# Mutating a nanobody against a Pseudomonas NIPSNAP protein

The target was a NIPSNAP domain-containing protein from Pseudomonas.

Target sequence: MITCHVRYVIDPYQLTEFEAYAKAWLDIVERLGGTHHGYFLPSEGASNIAYCLFSFPSLADYESYRHIALTDPQSTALVESLVQKKFIVSYERSFLRPLLP

Starting nanobody, numbered sequentially along the chain: EVQLVESGGGVVQPGGSLRLSCAASGFTTNNRVMYWYRQAAGIERELIASILTDRYIGYVDSVKGRFTISRDNSENTMYLQMNSLRAEDTGLYYCAALTIREVDGVLHYDGFYWGQGTLVTVSS

Predicted starting complex, target first:
Amino acid sequence: MITCHVRYVIDPYQLTEFEAYAKAWLDIVERLGGTHHGYFLPSEGASNIAYCLFSFPSLADYESYRHIALTDPQSTALVESLVQKKFIVSYERSFLRPLLP
Amino acid sequence: EVQLVESGGGVVQPGGSLRLSCAASGFTTNNRVMYWYRQAAGIERELIASILTDRYIGYVDSVKGRFTISRDNSENTMYLQMNSLRAEDTGLYYCAALTIREVDGVLHYDGFYWGQGTLVTVSS
């Protein structure tokens, strides 16, 4: 089991666009074989930093997911919207070993 | 510089076939996700097919089973074989490539690169 942690730097004027994007990825990750643990949006503190966590059985399964997502029509529409509107300034990904109860 | 040039469009009868080509320069196609889009008059451009490798290919439902995307790495060229063409397939067909850079664990989106398009007309 491997967990991907993503830190997003968001355009603060486009938080609504980011939220719609994130909501769609909740369903897509699950459809493509992952387990999504949710998005964590700005509340108090920094107004433009968000996080998400999702898991796959292995790094190999994560790599397959990435390749499938790049050619999945629903995912491609989201990436096209992101590239056009630029509501995410950058991503940072980390791969973590989960420690669960 | 990335350049994409489409060719192979034309006029064809319903039920006919066409093969479109997208010649790429300024990068190698075997390391990029490549796409075919189409645009009918008065409508926004829509994705129809995508390829990363021979194992990772995507189609929208309206073209599944009729269209086949492929590439020839030796020619740096992507293809779209279109069979069983219908009147609703009429439009301007674009190839596109997505570029993403990763620097020190941080992803940056460079954008989509677009060709100029090739016209496909399906009419009786």
């Amino acid at each position: 089991m491997i967990t991907c942690h993503v830190r997003y730097v968001i355009d603060p004027y486009q938080l609504t666009e980011f939220e719609a994007y994130a909501k769609a990825w909740l369903d897509i990750v699950e459809r493509l074989g992952g387990t999504h643990h949710g998005y964590f949006l700005p509340s108090e503190g920094a107004s433009n930093i968000a996080y998400c966590l999702f898991s796959f059985p292995s790094l190999a399964d994560y790599e397959s997911y990435r390749h499938i997502a790049l050619t999945d029509p629903q995912s491609t529409a989201l990436v096209e919207s992101l590239v056009q509107k630029k509501f995410i300034v950058s991503y940072e990904r980390s791969f973590l070993r989960p420690l669960l109860p | 510089e990335v350049q994409l040039v489409e060719s192979g469009g034309g006029v064809v009868q319903p039920g006919g076939s066409l093969r479109l080509s997208c010649a790429a320069s300024g990068f190698t196609t075997n390391n990029r996700v490549m796409y075919w889009y189409r645009q009918a008059a008065g409508i926004e451009r829509e994705l129809i097919a995508s390829i990363l490798t021979d194992r990772y290919i995507g189609y929208v439902d309206s073209v599944k089973g009729r269209f086949t995307i492929s590439r020839d790495n030796s020619e740096n060229t992507m293809y779209l074989q279109m069979n069983s063409l219908r009147a609703e397939d009429t439009g301007l067909y674009y190839c596109a490539a997505l570029t993403i850079r990763e620097v020190d664990g941080v992803l940056h989106y460079d954008g989509f690169y677009w060709g100029q398009g090739t016209l496909v007309t399906v009419s009786s």

Every structure and every verdict on binding here came from computation, not experiment.

## The binding loops and the target's helices

The first design carried Y35M, and its predicted effect was neutral, so the starting nanobody remained the baseline. In the binder's first loop, CDR1, Tyr35 had hydrogen-bonded to the backbone of target Leu70 and rested against Thr76. Methionine lacked the hydroxyl and only grazed Thr76. New contacts, binder Ile100 with target Leu70 and binder Trp114 with target Glu80, may have compensated.

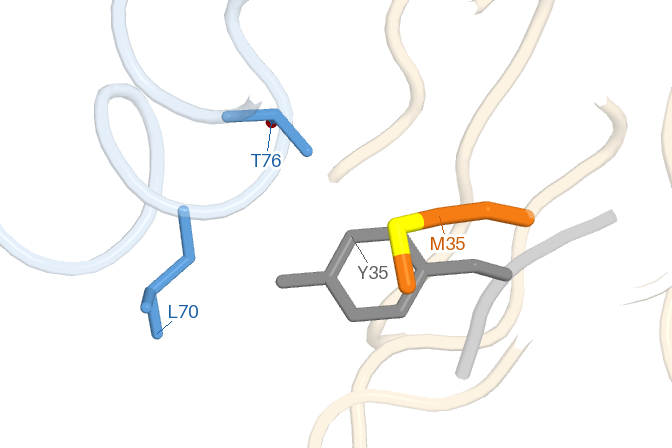
Y35M beside Leu70 and Thr76, with the old side chain gray, the new one orange and target residues blue. These views use one predicted model apiece and draw its polar contacts as dashes; a bond that most other predictions lack is treated as absent in the text.

T29D+I57S was expected to leave affinity about the same and was not kept. Binder position 29 in CDR1 made no lasting target contact with either side chain, while position 57 in CDR2 only brushed target Thr71 before and after.

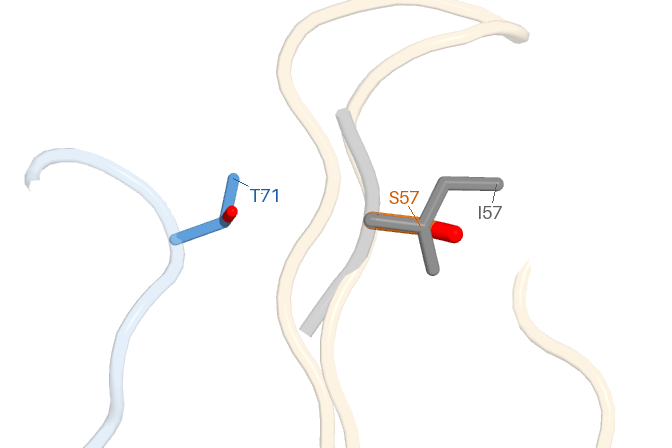
I57S beside target Thr71.

For G111Y, in CDR3, the predicted effect was also neutral, and the baseline stood. Despite its large ring, tyrosine merely skimmed target Val83, as glycine had.

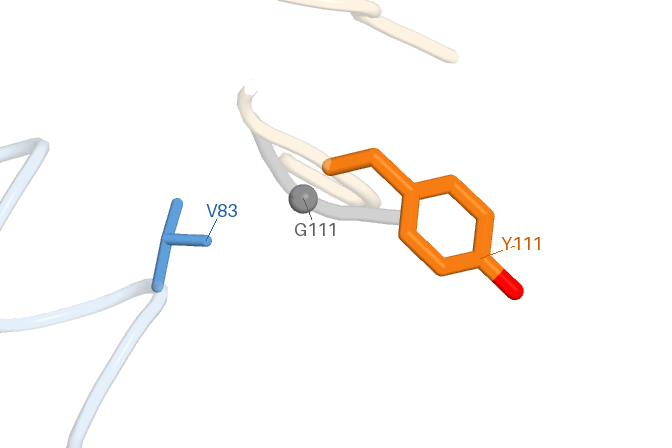
G111Y beside target Val83.

Y56S+G58L was expected to reduce affinity sharply and was discarded. In CDR2, Tyr56 had lain against target His67 and Ile68, with Gly58 just reaching target Thr71. The mutant could not be placed reliably on the target. Losing the ring or crowding the surface with leucine could each have been responsible.

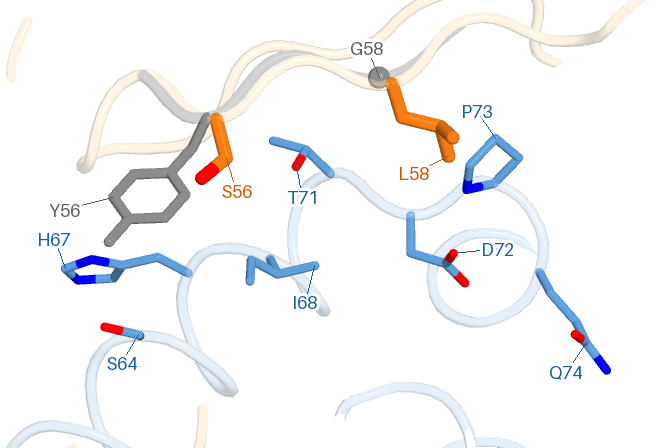
Y56S+G58L laid onto the baseline pose, near target His67, Ile68 and Thr71.

With Y56Q+Y59I, predicted affinity hardly moved, and neither mutation was retained. Binder Gln56 gave up target Ile68 but stayed against His67 and hydrogen-bonded to its backbone, perhaps making up for the missing ring. Binder position 59 lost a faint contact with target Pro73. Among other shifts, the hydrogen bond to target Glu80 passed from binder Tyr37 to Trp114.

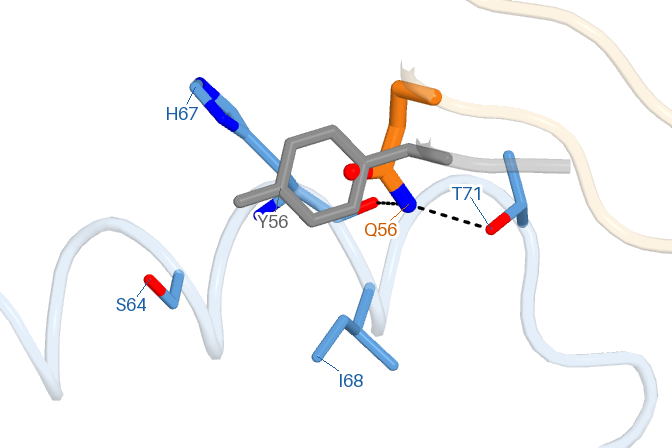
Y56Q with target Ser64, His67, Ile68 and Thr71.

The CDR3 pair L98V+Y109M had a negative predicted effect and was dropped. Binder Leu98 had reached target Val79, which the shorter valine failed to do. Binder Tyr109 had covered target Leu82 and Val83, whereas methionine settled against Leu70 and Val79. Poorer coverage of this hydrophobic patch was a plausible cause, though neither mutation was tested alone.

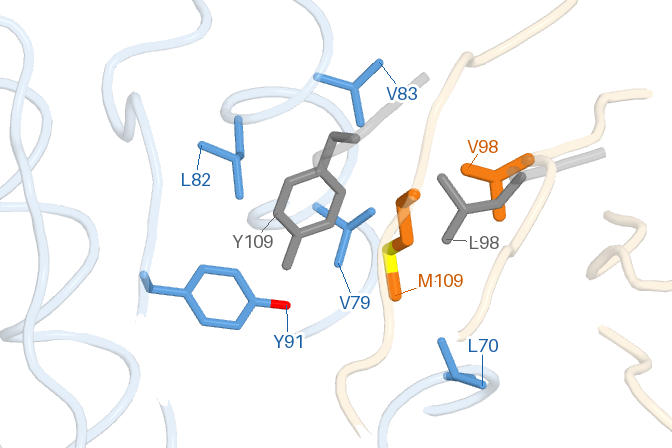
L98V+Y109M near target Leu70, Val79, Leu82 and Val83.

S50E+Y56K was expected to reduce affinity greatly, so the baseline held. In CDR2, Ser50 had nestled against target Thr71 and hydrogen-bonded to its backbone. No dependable pose emerged for the mutant. A longer, charged glutamate may not have fitted serine's place, but the loss of binder Tyr56 could also have mattered.

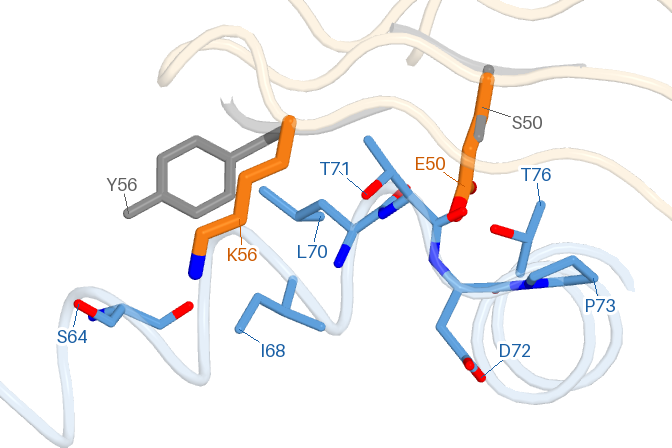
S50E+Y56K laid onto the baseline pose, near target Ile68, Leu70 and Thr71.

## CDR2, CDR3 and the strand beside the helices

The predicted effect of I57S+L107I was neutral, and the pair was set aside. Binder Ser57 still only brushed target Thr71. In CDR3, Leu107 had leaned on target Tyr91 in the strand, while Ile107 met target Arg66 and Leu70 and used its own backbone to hydrogen-bond to Tyr91. The contacts did not explain why this richer arrangement brought no gain.

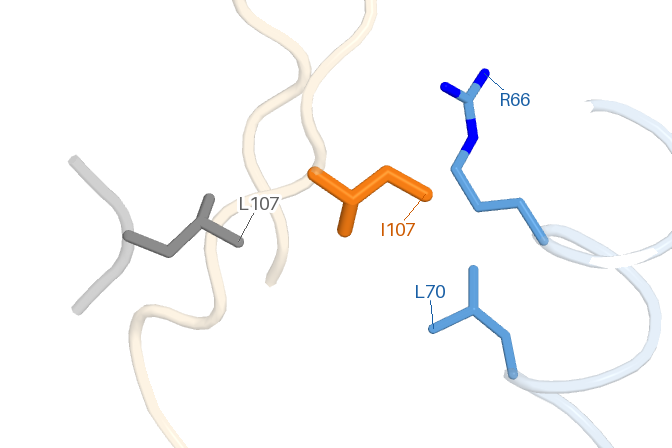
L107I near target Arg66 and Leu70, with the old binder laid onto the new pose.

S50M+Y56F had a strongly negative predicted effect and was rejected. Phenylalanine preserved the ring that had met target His67 and Ile68, but methionine added bulk and removed the hydroxyl suited to the backbone of target Thr71. That cast suspicion on binder position 50, although with two mutations and no trustworthy pose it remained an inference.

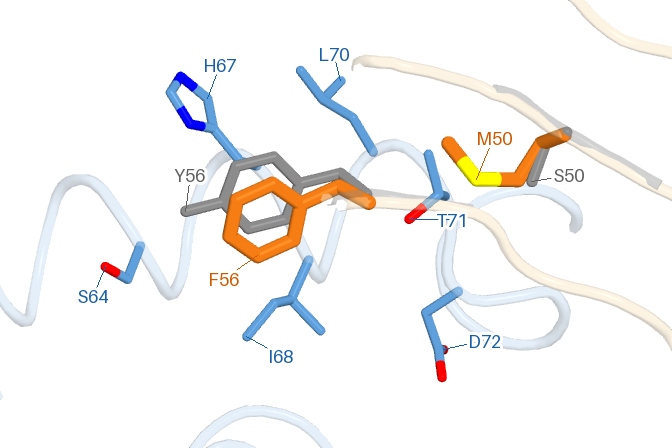
S50M+Y56F laid onto the baseline pose, near target His67, Ile68 and Thr71.

I57S+F112Y left expected affinity essentially unchanged and was not adopted. Binder position 57 stayed marginal, and either ring at CDR3 position 112 lay against target Glu80. A new backbone hydrogen bond between binder Leu107 and target Val89 brought no evident benefit.

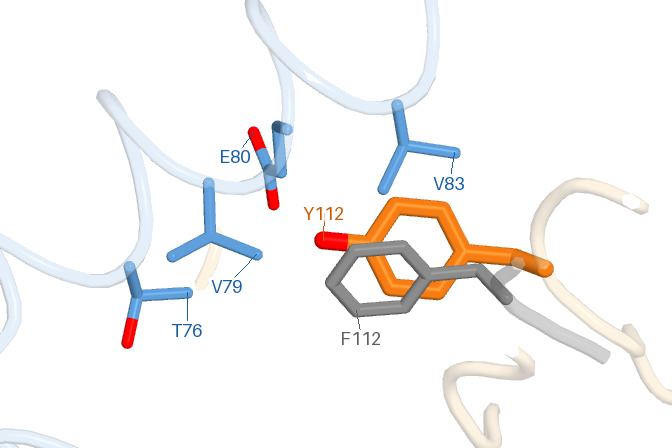
F112Y with target Thr76, Val79, Glu80 and Val83.

L107I on its own was expected to enhance affinity, and it became the baseline. The binder residue again traded packing against target Tyr91 for contact with Arg66 and Leu70, plus a hydrogen bond from its backbone to Tyr91. Binder Trp114 also reached target Glu80. Isoleucine's branch near the backbone may have favored an extended loop shape that bridged helix and strand. The contacts did not reveal why the version with I57S had shown no gain.

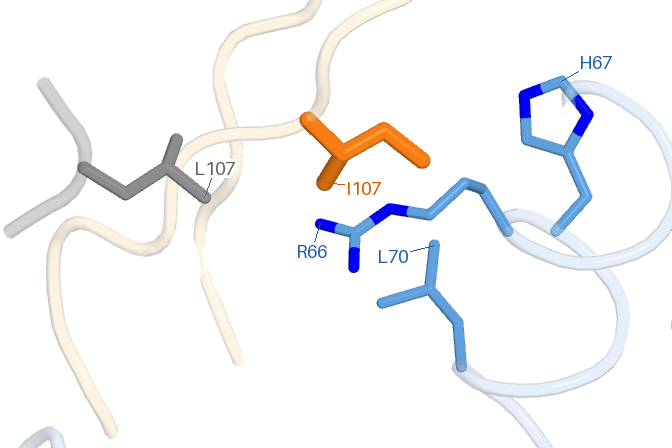
L107I near target Arg66, His67 and Leu70, with the old binder laid onto the new pose.

For Y56L+Y109W, the predicted effect was strongly negative, and neither mutation went forward. In the baseline, binder Tyr109 covered target Val79, Leu82 and Val83, and binder Tyr56 still met target His67 and Ile68. The mutant's placement was uncertain. Tryptophan may have been too bulky for its patch, or leucine a poor substitute for a flat ring.

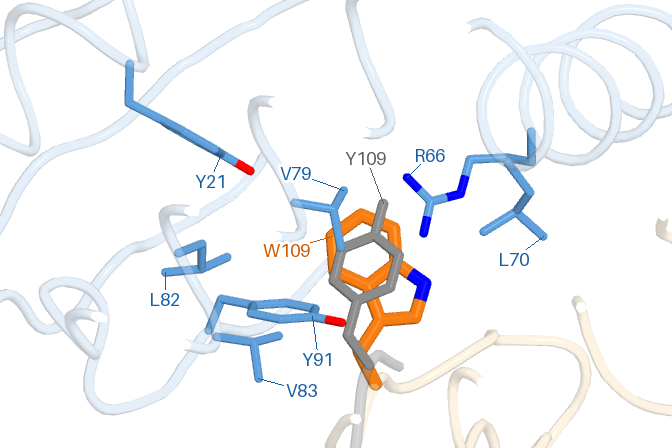
Y109W among target residues including Val79, Leu82 and Val83.

V106Q+H108Y had a positive predicted effect, and both mutations joined L107I in the baseline. Binder Val106 had simply touched target Arg93. The longer, polar glutamine lay along both Glu92 and Arg93 and hydrogen-bonded to the Arg93 backbone, a natural role for an amide beside a strand. Binder Tyr108 lost histidine's hydrogen bond to target Tyr91 and found no stable partner. Gln106 therefore looked the likelier contributor, but it was not tested alone, and contacts along the helices shifted too.

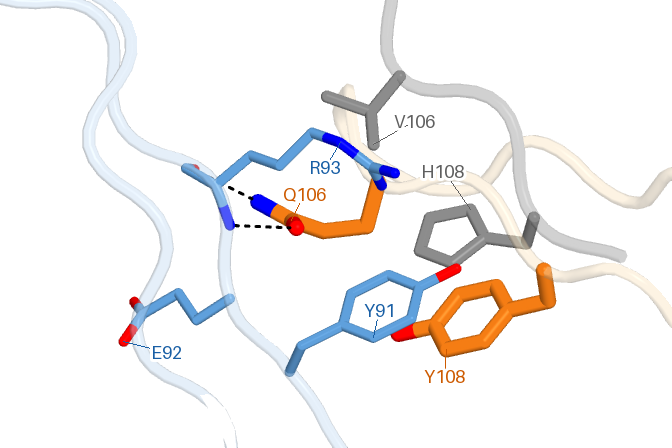
V106Q+H108Y near target Tyr91, Glu92 and Arg93, with the old binder laid onto the new pose.

## Around target Thr71, Val83 and Arg66

S50G+Y109L was expected to make little difference to affinity and was left behind. Binder Gly50 lost the hydrogen bond to target Thr71, and binder position 109 moved from target Leu70 and Val79 to Leu82. The nanobody's framework may have compensated, as its Tyr37 and Val60 regained target Glu80 and Pro73, respectively. Set beside the glutamate and methionine designs, this suggested that small size mattered more at position 50 than the hydrogen bond.

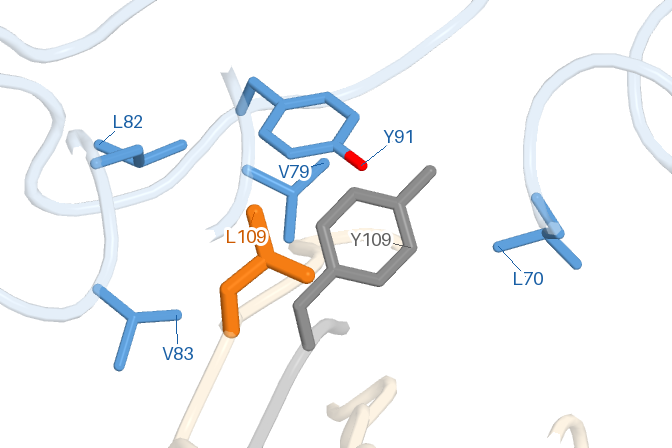
Y109L near target Leu70, Val79 and Leu82.

R32Y+G58N was expected to enhance affinity, and both mutations entered the baseline. Position 32 in CDR1 had no persistent target contact before or after. In CDR2, Asn58 sat against target Thr71, which glycine had scarcely reached. A modest polar side chain plausibly suited that threonine, although an indirect contribution from binder Tyr32 could not be excluded.

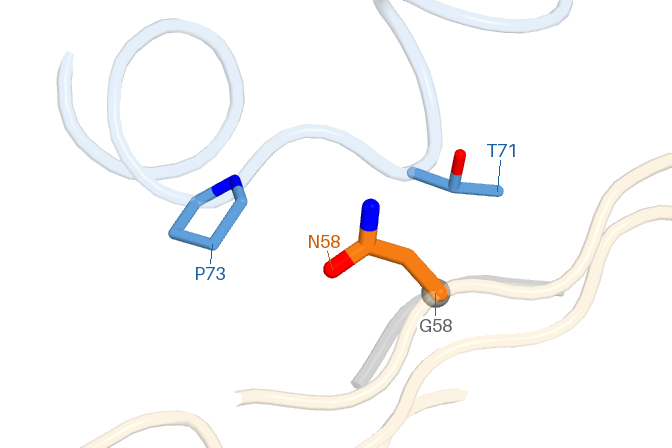
G58N with target Thr71 and Pro73.

D110L, in CDR3, had a neutral predicted effect and was not kept. Aspartate and leucine alike only grazed target Val83, suggesting little for a hydrophobic side chain to gain there. Elsewhere, binder Glu102 exchanged its salt bridge with target Arg66 for a hydrogen bond to His67.

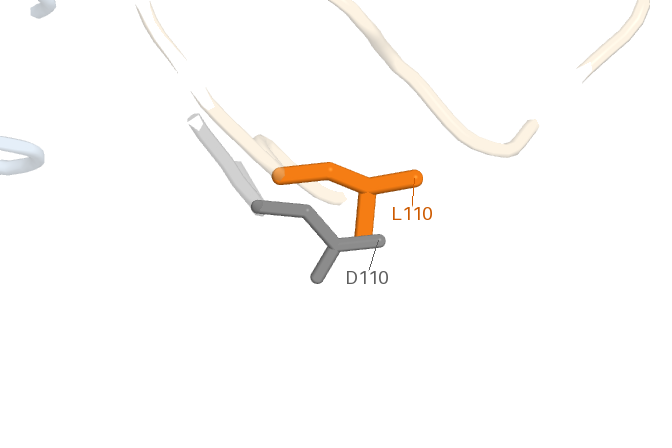
D110L, with no target residue close enough to be drawn.

I107L+G111R was expected to reduce affinity, so the baseline stayed. Binder Leu107 gave up isoleucine's contacts with target Arg66 and Tyr91, and its backbone hydrogen-bonded to Arg93 instead. Binder Arg111 hardly met target Val83, and the salt bridge from binder Glu102 disappeared. The result agreed with the earlier preference for isoleucine, though the added positive charge may also have played a part.

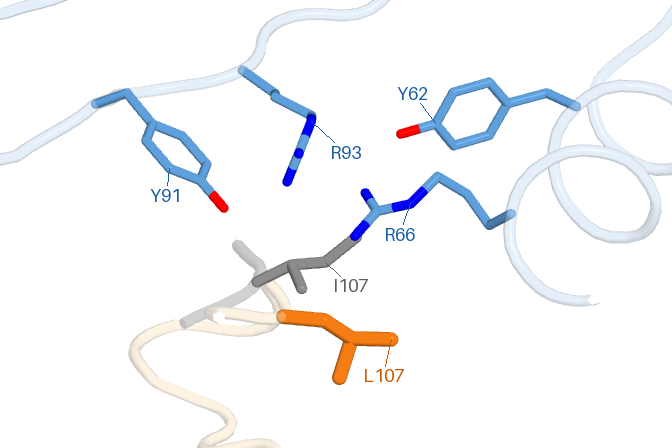
I107L with target Tyr62, Arg66, Tyr91 and Arg93.

## The interface as a whole

The best design carried R32Y+G58N+V106Q+L107I+H108Y. Together these mutations were expected to enhance affinity greatly over the start, and the interface was modelled with confidence.

Final sequence: EVQLVESGGGVVQPGGSLRLSCAASGFTTNNYVMYWYRQAAGIERELIASILTDRYINYVDSVKGRFTISRDNSENTMYLQMNSLRAEDTGLYYCAALTIREVDGQIYYDGFYWGQGTLVTVSS

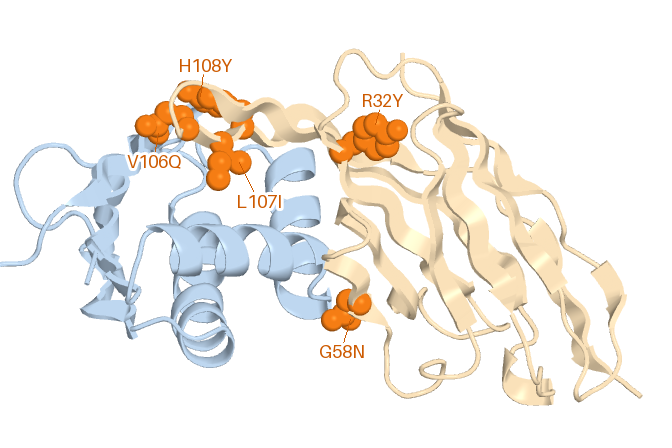
The whole final complex, with the target pale blue, the binder pale orange and side chains that differ from the start as orange spheres.

The predictions favored a binder that covered the target's helices while CDR3 reached the neighboring strand. The clearest preference was for isoleucine over leucine at binder position 107, against target Arg66 and Tyr91. Paired mutations also supported amide side chains at binder position 106, along target Glu92 and Arg93, and at binder position 58, against target Thr71.

On the helices, the favored design used hydrophobic and aromatic side chains. Binder Val33, Tyr35 and Ile100 gathered around target Leu70, binder Leu52 and Tyr56 met target His67, and binder Leu98, Tyr109 and Phe112 covered the patch around target Val79, Leu82 and Val83. Binder Glu102 added a salt bridge to target Arg66.

The predictions also favored keeping binder position 50 small and counselled caution with Leu98, Tyr109 and especially Tyr56. Every severe predicted loss included a replacement of Tyr56, always alongside another mutation, and only the design with glutamine there held level. Adding bulk at the peripheral binder positions 110 and 111 offered no predicted benefit.